# A nanobody against an ArsR family regulator

The target was an ArsR family transcriptional regulator from Enterobacterales, possibly a single domain of it: MIDDILTQDQCLVIVRSLNDYHGELNESVFQDCLEAYGHKVSRACVRVLLAWLAKQDLLRLDTLPGGYLVAHLCGSGQEVAEGRATVLGVKKPRRR

The starting binder was a nanobody of 114 residues: QVQLVESGGGLVQAEGSLRLSCLVSGDLFSRSLTGWYRQAPGKQREFVARILYRDKINYADSVRGRFTISKDNSKKTLYLQMGSLQPEDTAVYYCRLAGSSEYWGQGTQVTVSS

Here is the predicted structure of the unmutated complex.
Amino acid sequence: MIDDILTQDQCLVIVRSLNDYHGELNESVFQDCLEAYGHKVSRACVRVLLAWLAKQDLLRLDTLPGGYLVAHLCGSGQEVAEGRATVLGVKKPRRR
Amino acid sequence: QVQLVESGGGLVQAEGSLRLSCLVSGDLFSRSLTGWYRQAPGKQREFVARILYRDKINYADSVRGRFTISKDNSKKTLYLQMGSLQPEDTAVYYCRLAGSSEYWGQGTQVTVSS
Repeated sequence: MIDDILTQDQCLVIVRSLNDYHGELNESVFQDCLEAYGHKVSRACVRVLLAWLAKQDLLRLDTLPGGYLVAHLCGSGQEVAEGRATVLGVKKPRRR
Repeated sequence: QVQLVESGGGLVQAEGSLRLSCLVSGDLFSRSLTGWYRQAPGKQREFVARILYRDKINYADSVRGRFTISKDNSKKTLYLQMGSLQPEDTAVYYCRLAGSSEYWGQGTQVTVSS
């Protein structure tokens, strides 16, 4: 379980960004989104967060040739992104 | 299928201004993260500015206050207004469009003379 408030916010940024971009994003865009919200993290960190979120069934991951990840938002992930559900380890979104 | 065409680069004197444009073909413009990057000779490509969903705009510290990014969804065009240009801004400027896939333009040269 994620207890760190910064990491919980990073997970929220990922799920919200995925929702904003109609449910499908490649791994590099998550790094860009996180940076835009003040989180400077490595690509490896992004991959760890994506794997954890996939284990929570908020998104699923496809691997493209070359090992490049693409995330697809699940219905439960959309509910979390839009504030209709909560998951331990993901910060609750404010209205935006 | 998707093409990004930059224009507006050129030679300009220090303290001058330029406006870069990036015309995007295809339907991905409004559904993608858009941004500008640059690469000076002998250096790695670096972030300049980006527009995320919900009109979130992010600038590199080196250009904040001097550059303004904007877009026109009806024209599928991304802009970079560059003011107070310095020789250190000399680089090839690249337009980027990213979502599930990632696309880059061919680049436009900006040269700032002292």

The site comprised the target's helical residues D20, Y21, S28, V29, D32, C33, E35, A36 and Y37, strand residues E24, L25, N26, Y68 and V70, and loop residue H22. Numbering runs sequentially along each chain, without an antibody scheme.

All structures and outcomes here are predictions from a structural model, unverified by experiment. Each variant changed the binder and was compared with the incumbent, the best design up to that point.

## The CDR2 and CDR3 loops

The first change was Y53→F, in CDR2, where the tyrosine lay against the target's D20 and Y21 and hydrogen-bonded to Y21 through its backbone. The score was essentially unchanged. Phenylalanine kept these contacts, so the hydroxyl seemed dispensable.

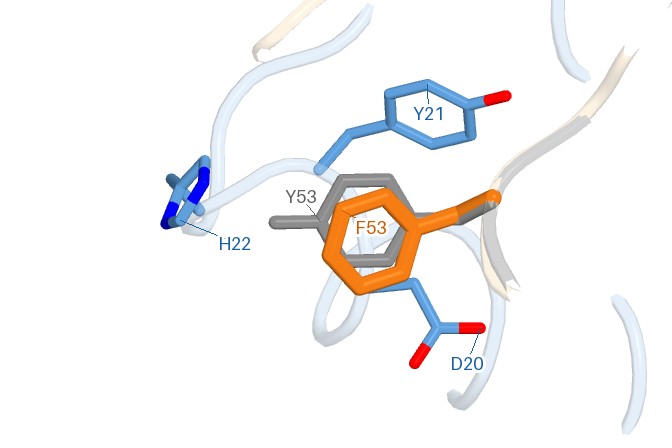
Y53→F near target D20, Y21 and H22, with the old side chain gray, the new one orange and target residues blue. The close-ups each come from a single predicted structure, whose polar contacts are dashed; the discussion ignores those that don't recur across predictions.

R96→L and G99→Y came together in CDR3. R96 formed a salt bridge with target D32 and a hydrogen bond to S28, while G99 paired its backbone with that of target N26. This variant was a poorer predicted binder. Y99 preserved the pairing, but L96 made no lasting contact, making the lost arginine the likelier cause.

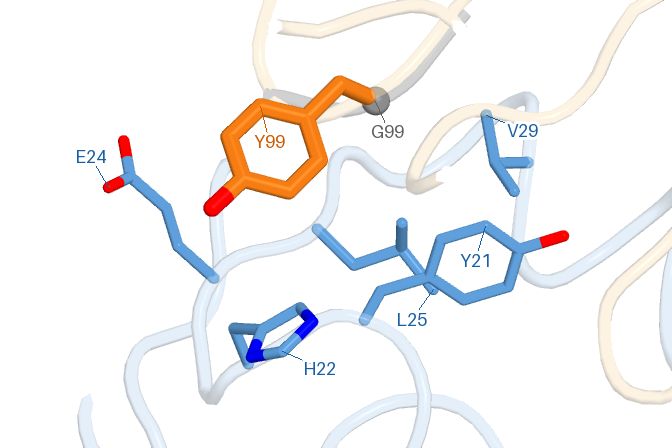
G99→Y beside target Y21, H22 and E24.

Next, I51→F altered a CDR2 residue with no steady target contact, and S100→L a CDR3 residue resting on target E24. The result was far inferior by the score. L100 reached target V70 and F51 grazed Y21, but the binder's R96 and E102 lost their hydrogen bonds to target S28. The added bulk may have shifted the loops, though neither change was tested alone.

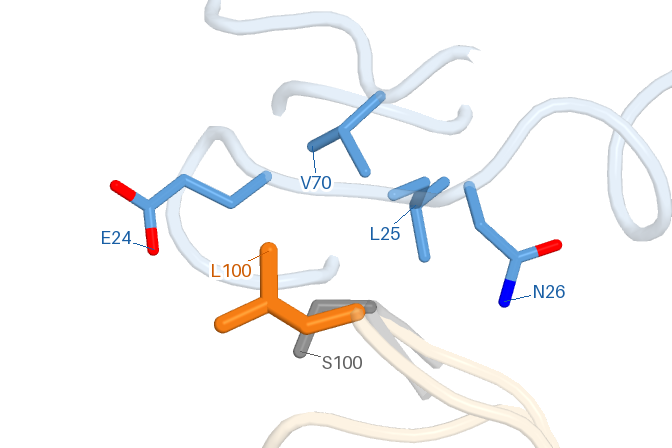
S100→L with target E24, N26 and V70.

Y53→A removed the whole ring that lay against target D20 and Y21. It gave a better predicted binder and became the incumbent. Alanine still touched both residues and kept the backbone hydrogen bond, which a small side chain perhaps accommodated more easily.

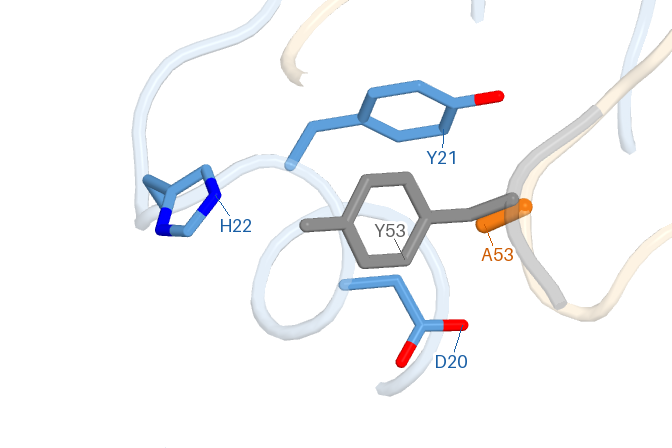
Y53→A near target D20 and Y21.

L52→I reshaped the CDR2 side chain covering target C33 and A36. By the score, the two designs were about level, and leucine stayed. Isoleucine also reached Y37, but either isomer apparently suited this largely nonpolar patch.

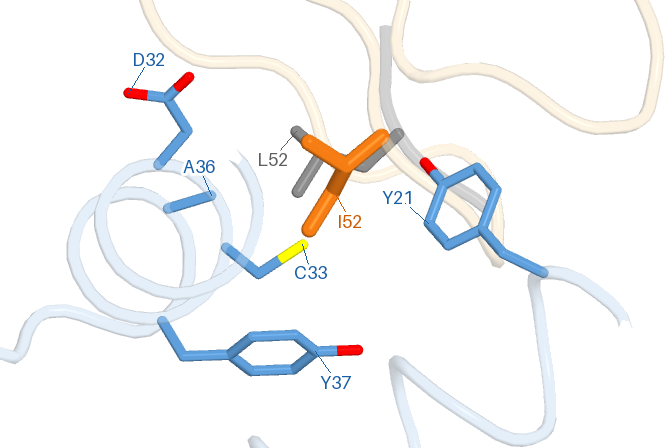
L52→I facing target C33, A36 and Y37.

## The rim of the site

S32→R in CDR1 was paired with N58→D in CDR2; the serine only brushed target Y21, and the asparagine lay on target A36. The pair proved superior by the score and was carried forward. Both positions touched what they had before, while binder E102 traded a hydrogen bond to target S28 for one to N26. These contacts did not explain the gain.

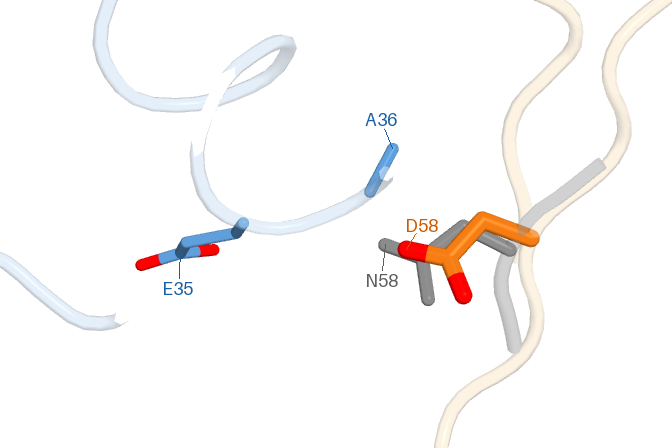
N58→D beside target E35 and A36.

The following variant combined R54→N, G99→K and S100→V. In CDR2, R54 formed a salt bridge with target D20 but also sat near the like-charged target R16. G99 paired with target N26, and S100 touched E24. A better predicted binder resulted, and all three changes entered the incumbent.

N54 hydrogen-bonded to target Y37. K99 lay along Y21 and E24 and bonded to the Y21 backbone, while V100 covered E24 and V70 and made a backbone hydrogen bond to N26. Relief of charge repulsion and added packing were both plausible reasons, but their shares could not be separated.

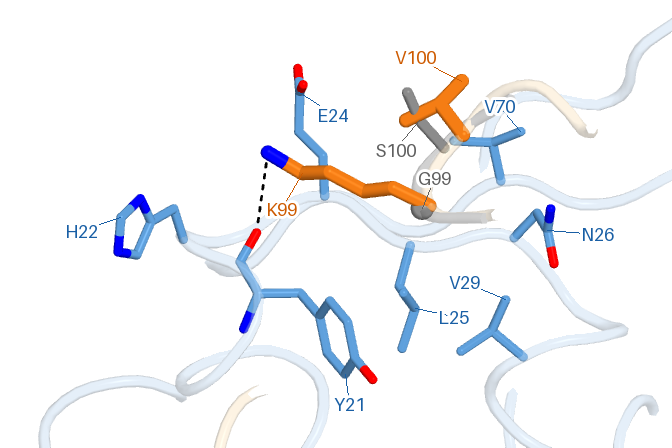
G99→K and S100→V with target Y21, E24, N26 and V70.

## The helical face and its flanks

L33→G deleted the CDR1 side chain nestled against target Y21, V29 and D32. The variant was far inferior by the score, and the model could no longer place it reliably. Leucine probably supplied a hydrophobic anchor that glycine could not.

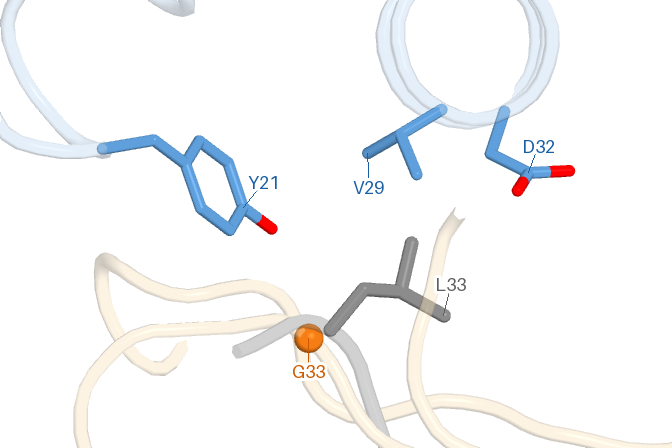
L33→G, overlaid on the earlier design's pose, with target Y21, V29 and D32.

L52→I was tried on the current incumbent, where leucine still covered target C33 and A36. Predicted binding hardly moved, and the change was dropped. Isoleucine exchanged A36 for Y37, binder N54 switched from target Y37 to D20, and binder L33 lost contact with target Y21, a rearrangement with no evident net benefit.

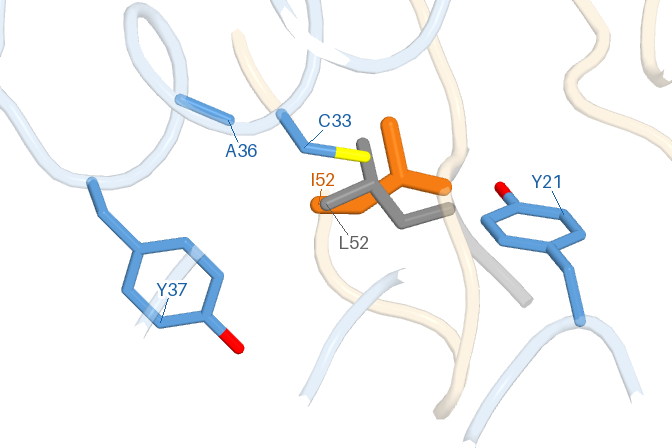
L52→I among target C33, A36 and Y37.

S101→E placed a negative charge in CDR3, where serine just skimmed target N26. This left the score much as it was, and serine remained. Glutamate was equally peripheral, which probably explained the tolerance.

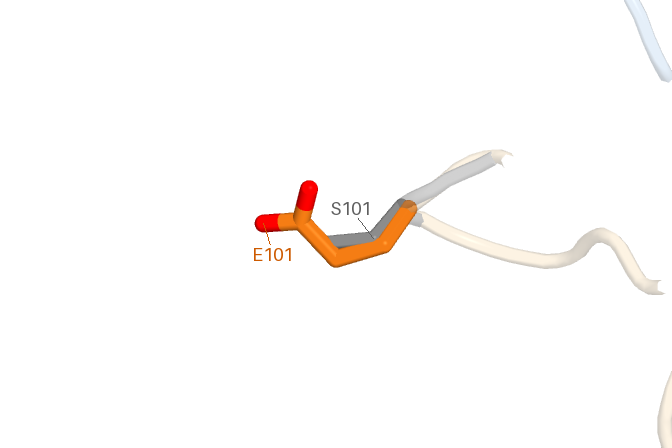
S101→E, with no target residue close enough to be drawn.

R50→K, A53→L and K99→V were made at once. R50, in CDR2, formed salt bridges with target D32 and E35; A53 touched D20 and Y21; K99 lay along Y21 and E24. Together they made a much poorer predicted binder. K50 kept both salt bridges, but L53 lost D20, and V99 lost E24 and the bond to the Y21 backbone. No single cause could be assigned.

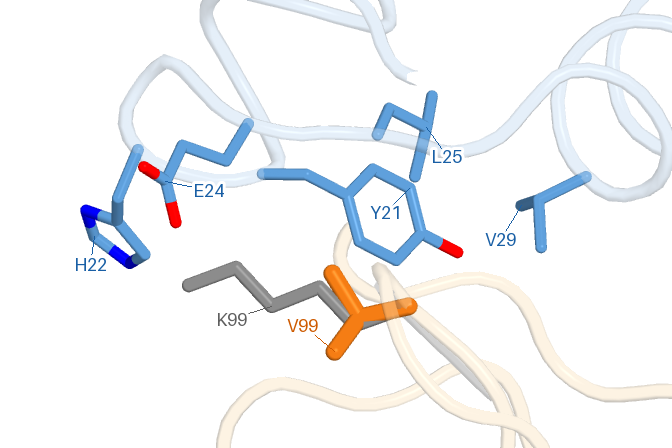
K99→V near target Y21 and E24.

Another variant joined L33→V, at the contact with target Y21, V29 and D32, to K99→Y and V100→E, whose original residues both touched target E24. It was far inferior by the score, with no dependable binding pose. Valine may have been too short, and E100 may have been repelled by target E24.

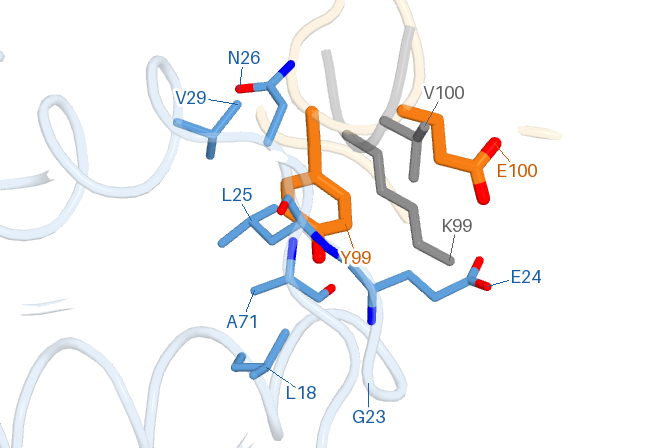
K99→Y and V100→E, overlaid on the earlier design's pose, near target E24, L25 and N26.

L33→V was also combined with R32→S and K99→G, replacing an arginine that brushed target Y21 and a lysine that lay along Y21 and E24. This too was a much poorer predicted binder. V33 no longer reached target D32, G99 kept only its backbone bonds to N26, and binder R96 and E102 lost hydrogen bonds. The shortened anchor was a suspect, though not an isolated one.

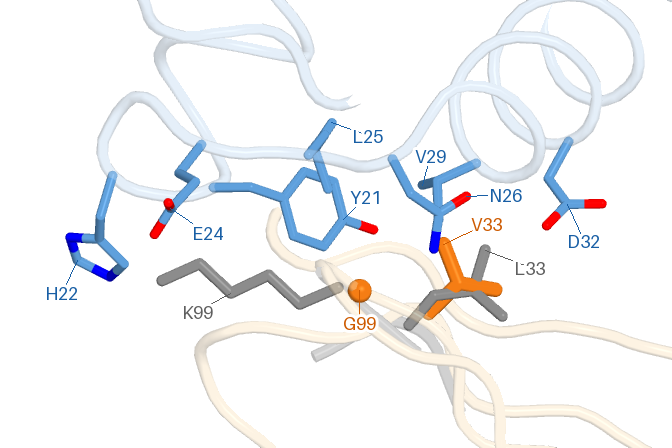
K99→G and L33→V with target Y21, E24, V29 and D32.

R32→S, at the slight contact with target Y21, then accompanied A53→W, beside target D20 and Y21. The score marked this variant as inferior. Tryptophan added a contact with H22 and kept the backbone bond. The outcome fitted a preference for a small residue at 53, although losing R32 could also have contributed.

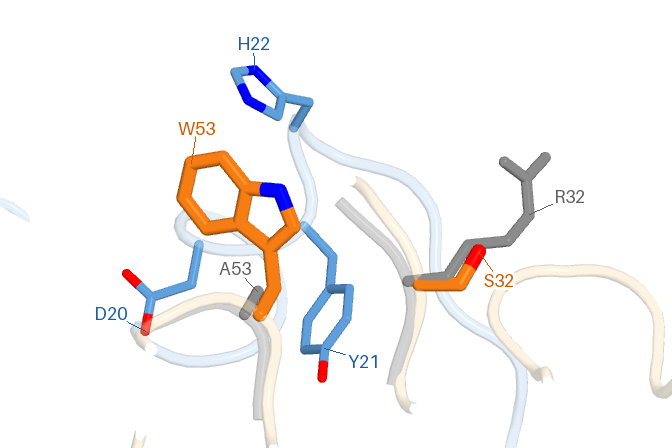
A53→W and R32→S near target D20, Y21 and H22.

K56→F, D58→W and K99→Y introduced three aromatic rings. In CDR2, K56 had touched target A36 and Y37, and D58 had touched A36; K99 had lain along Y21 and E24. The outcome was a far poorer predicted binder. F56 lost Y37, W58 found no new partner, and Y99 lost E24 and the bond to the Y21 backbone. The rings may have been too bulky for these edge positions.

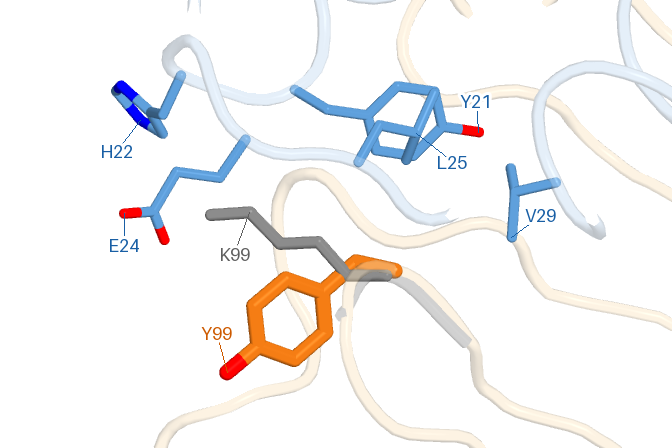
K99→Y beside target Y21, H22 and E24.

## Polar contacts and their neighbors

R96→Q, made alone, neutralized the residue that bound target D32 and S28. By the score it was far inferior, and its placement on the target became uncertain. Glutamine can hydrogen-bond but cannot form a salt bridge, so arginine's charge and reach probably mattered.

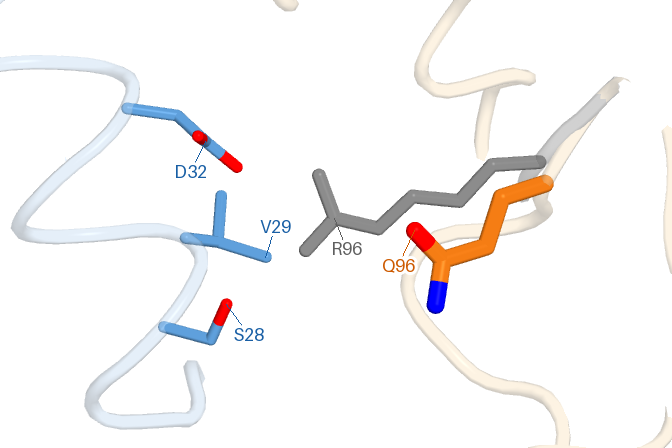
R96→Q, overlaid on the earlier design's pose, with target S28, V29 and D32.

R31→L changed a CDR1 residue that, in the incumbent, lay against target H22 and hydrogen-bonded to it. The variant was a much poorer predicted binder and lacked a convincing pose. Leucine could not supply that polar contact, which may have secured this end of the interface.

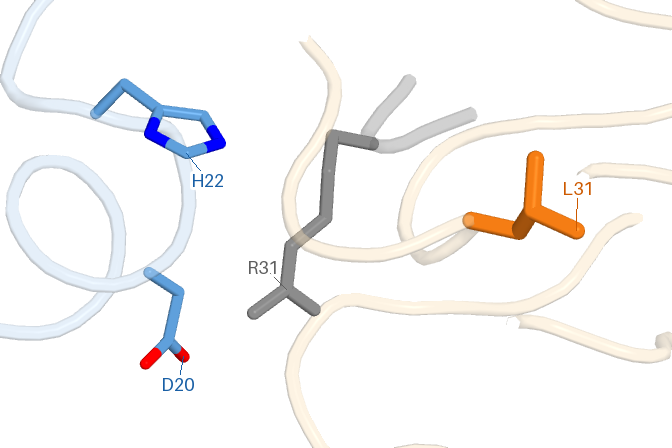
R31→L near target D20 and H22.

L33→F, D58→I and R96→T together altered the anchor on target Y21, V29 and D32, the contact with A36, and the bonds to D32 and S28. The combination was far inferior by the score, again without a reliable pose. Losing R96 might have sufficed, so phenylalanine at 33 could not be judged separately.

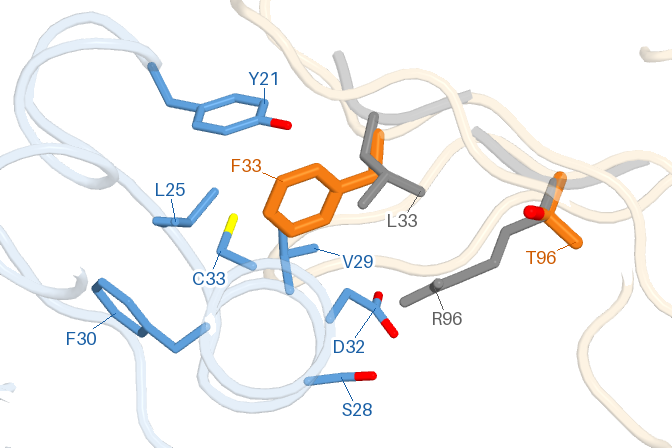
L33→F and R96→T, overlaid on the earlier design's pose, with target Y21, S28, V29 and D32.

K99→G, on its own, removed the side chain lying along target Y21 and E24. The variant was comparable by the score, and the incumbent stood. Glycine retained the backbone bonds to target N26, although binder E102 lost its bond to Y68. Lysine therefore seemed to add little, suggesting that the earlier three-change gain owed more to N54, V100 or both.

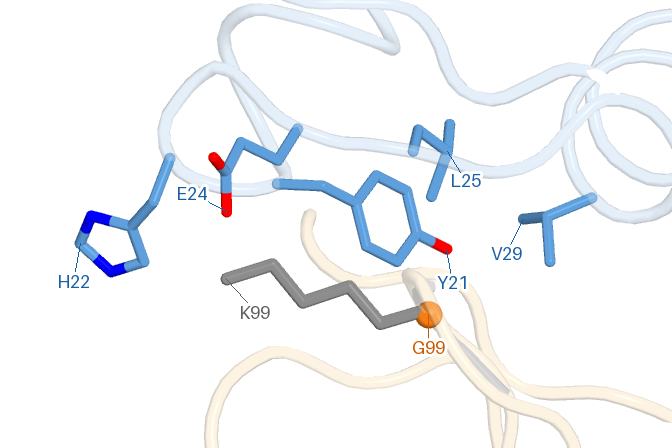
K99→G near target Y21, H22 and E24.

## What the target favored

The best design carried S32→R, Y53→A, R54→N, N58→D, G99→K and S100→V. It was a far better predicted binder than the start, with a confidently modelled interface.

Its sequence was: QVQLVESGGGLVQAEGSLRLSCLVSGDLFSRRLTGWYRQAPGKQREFVARILANDKIDYADSVRGRFTISKDNSKKTLYLQMGSLQPEDTAVYYCRLAKVSEYWGQGTQVTVSS

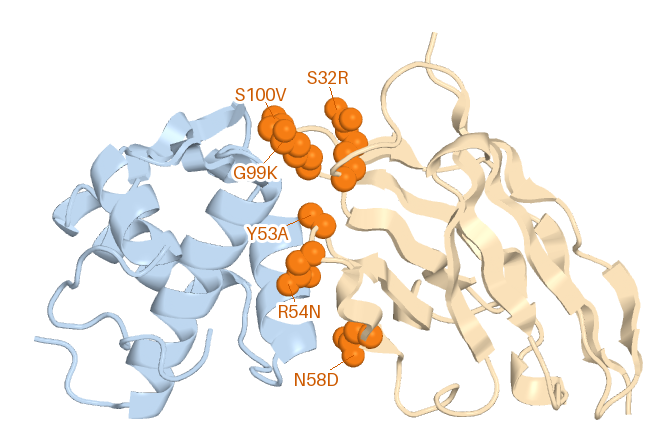
The final complex, with the target pale blue, the binder pale orange and side chains that differ from the start as orange spheres.

The predictions favored three binder residues most clearly: L33 against target Y21, V29 and D32; R96 paired with target D32 and S28; and R31 on target H22. Every variant that replaced one of them was inferior by the score.

Around these, the favored design placed a positive charge at 50 for target D32 and E35, leucine or isoleucine at 52 over C33, and a small residue at 53 with its backbone bonded to Y21. CDR3 held target N26 through the backbone of 99, where lysine and glycine served about equally. Neutral N54 and compact, hydrophobic V100 belonged to one successful combination, and R32 and D58 to another, without individual proof.

The predictions argued against shrinking L33 or neutralizing either key arginine and, less certainly, against an acid facing target E24 or bulky rings at binder positions 51, 53, 56 and 58.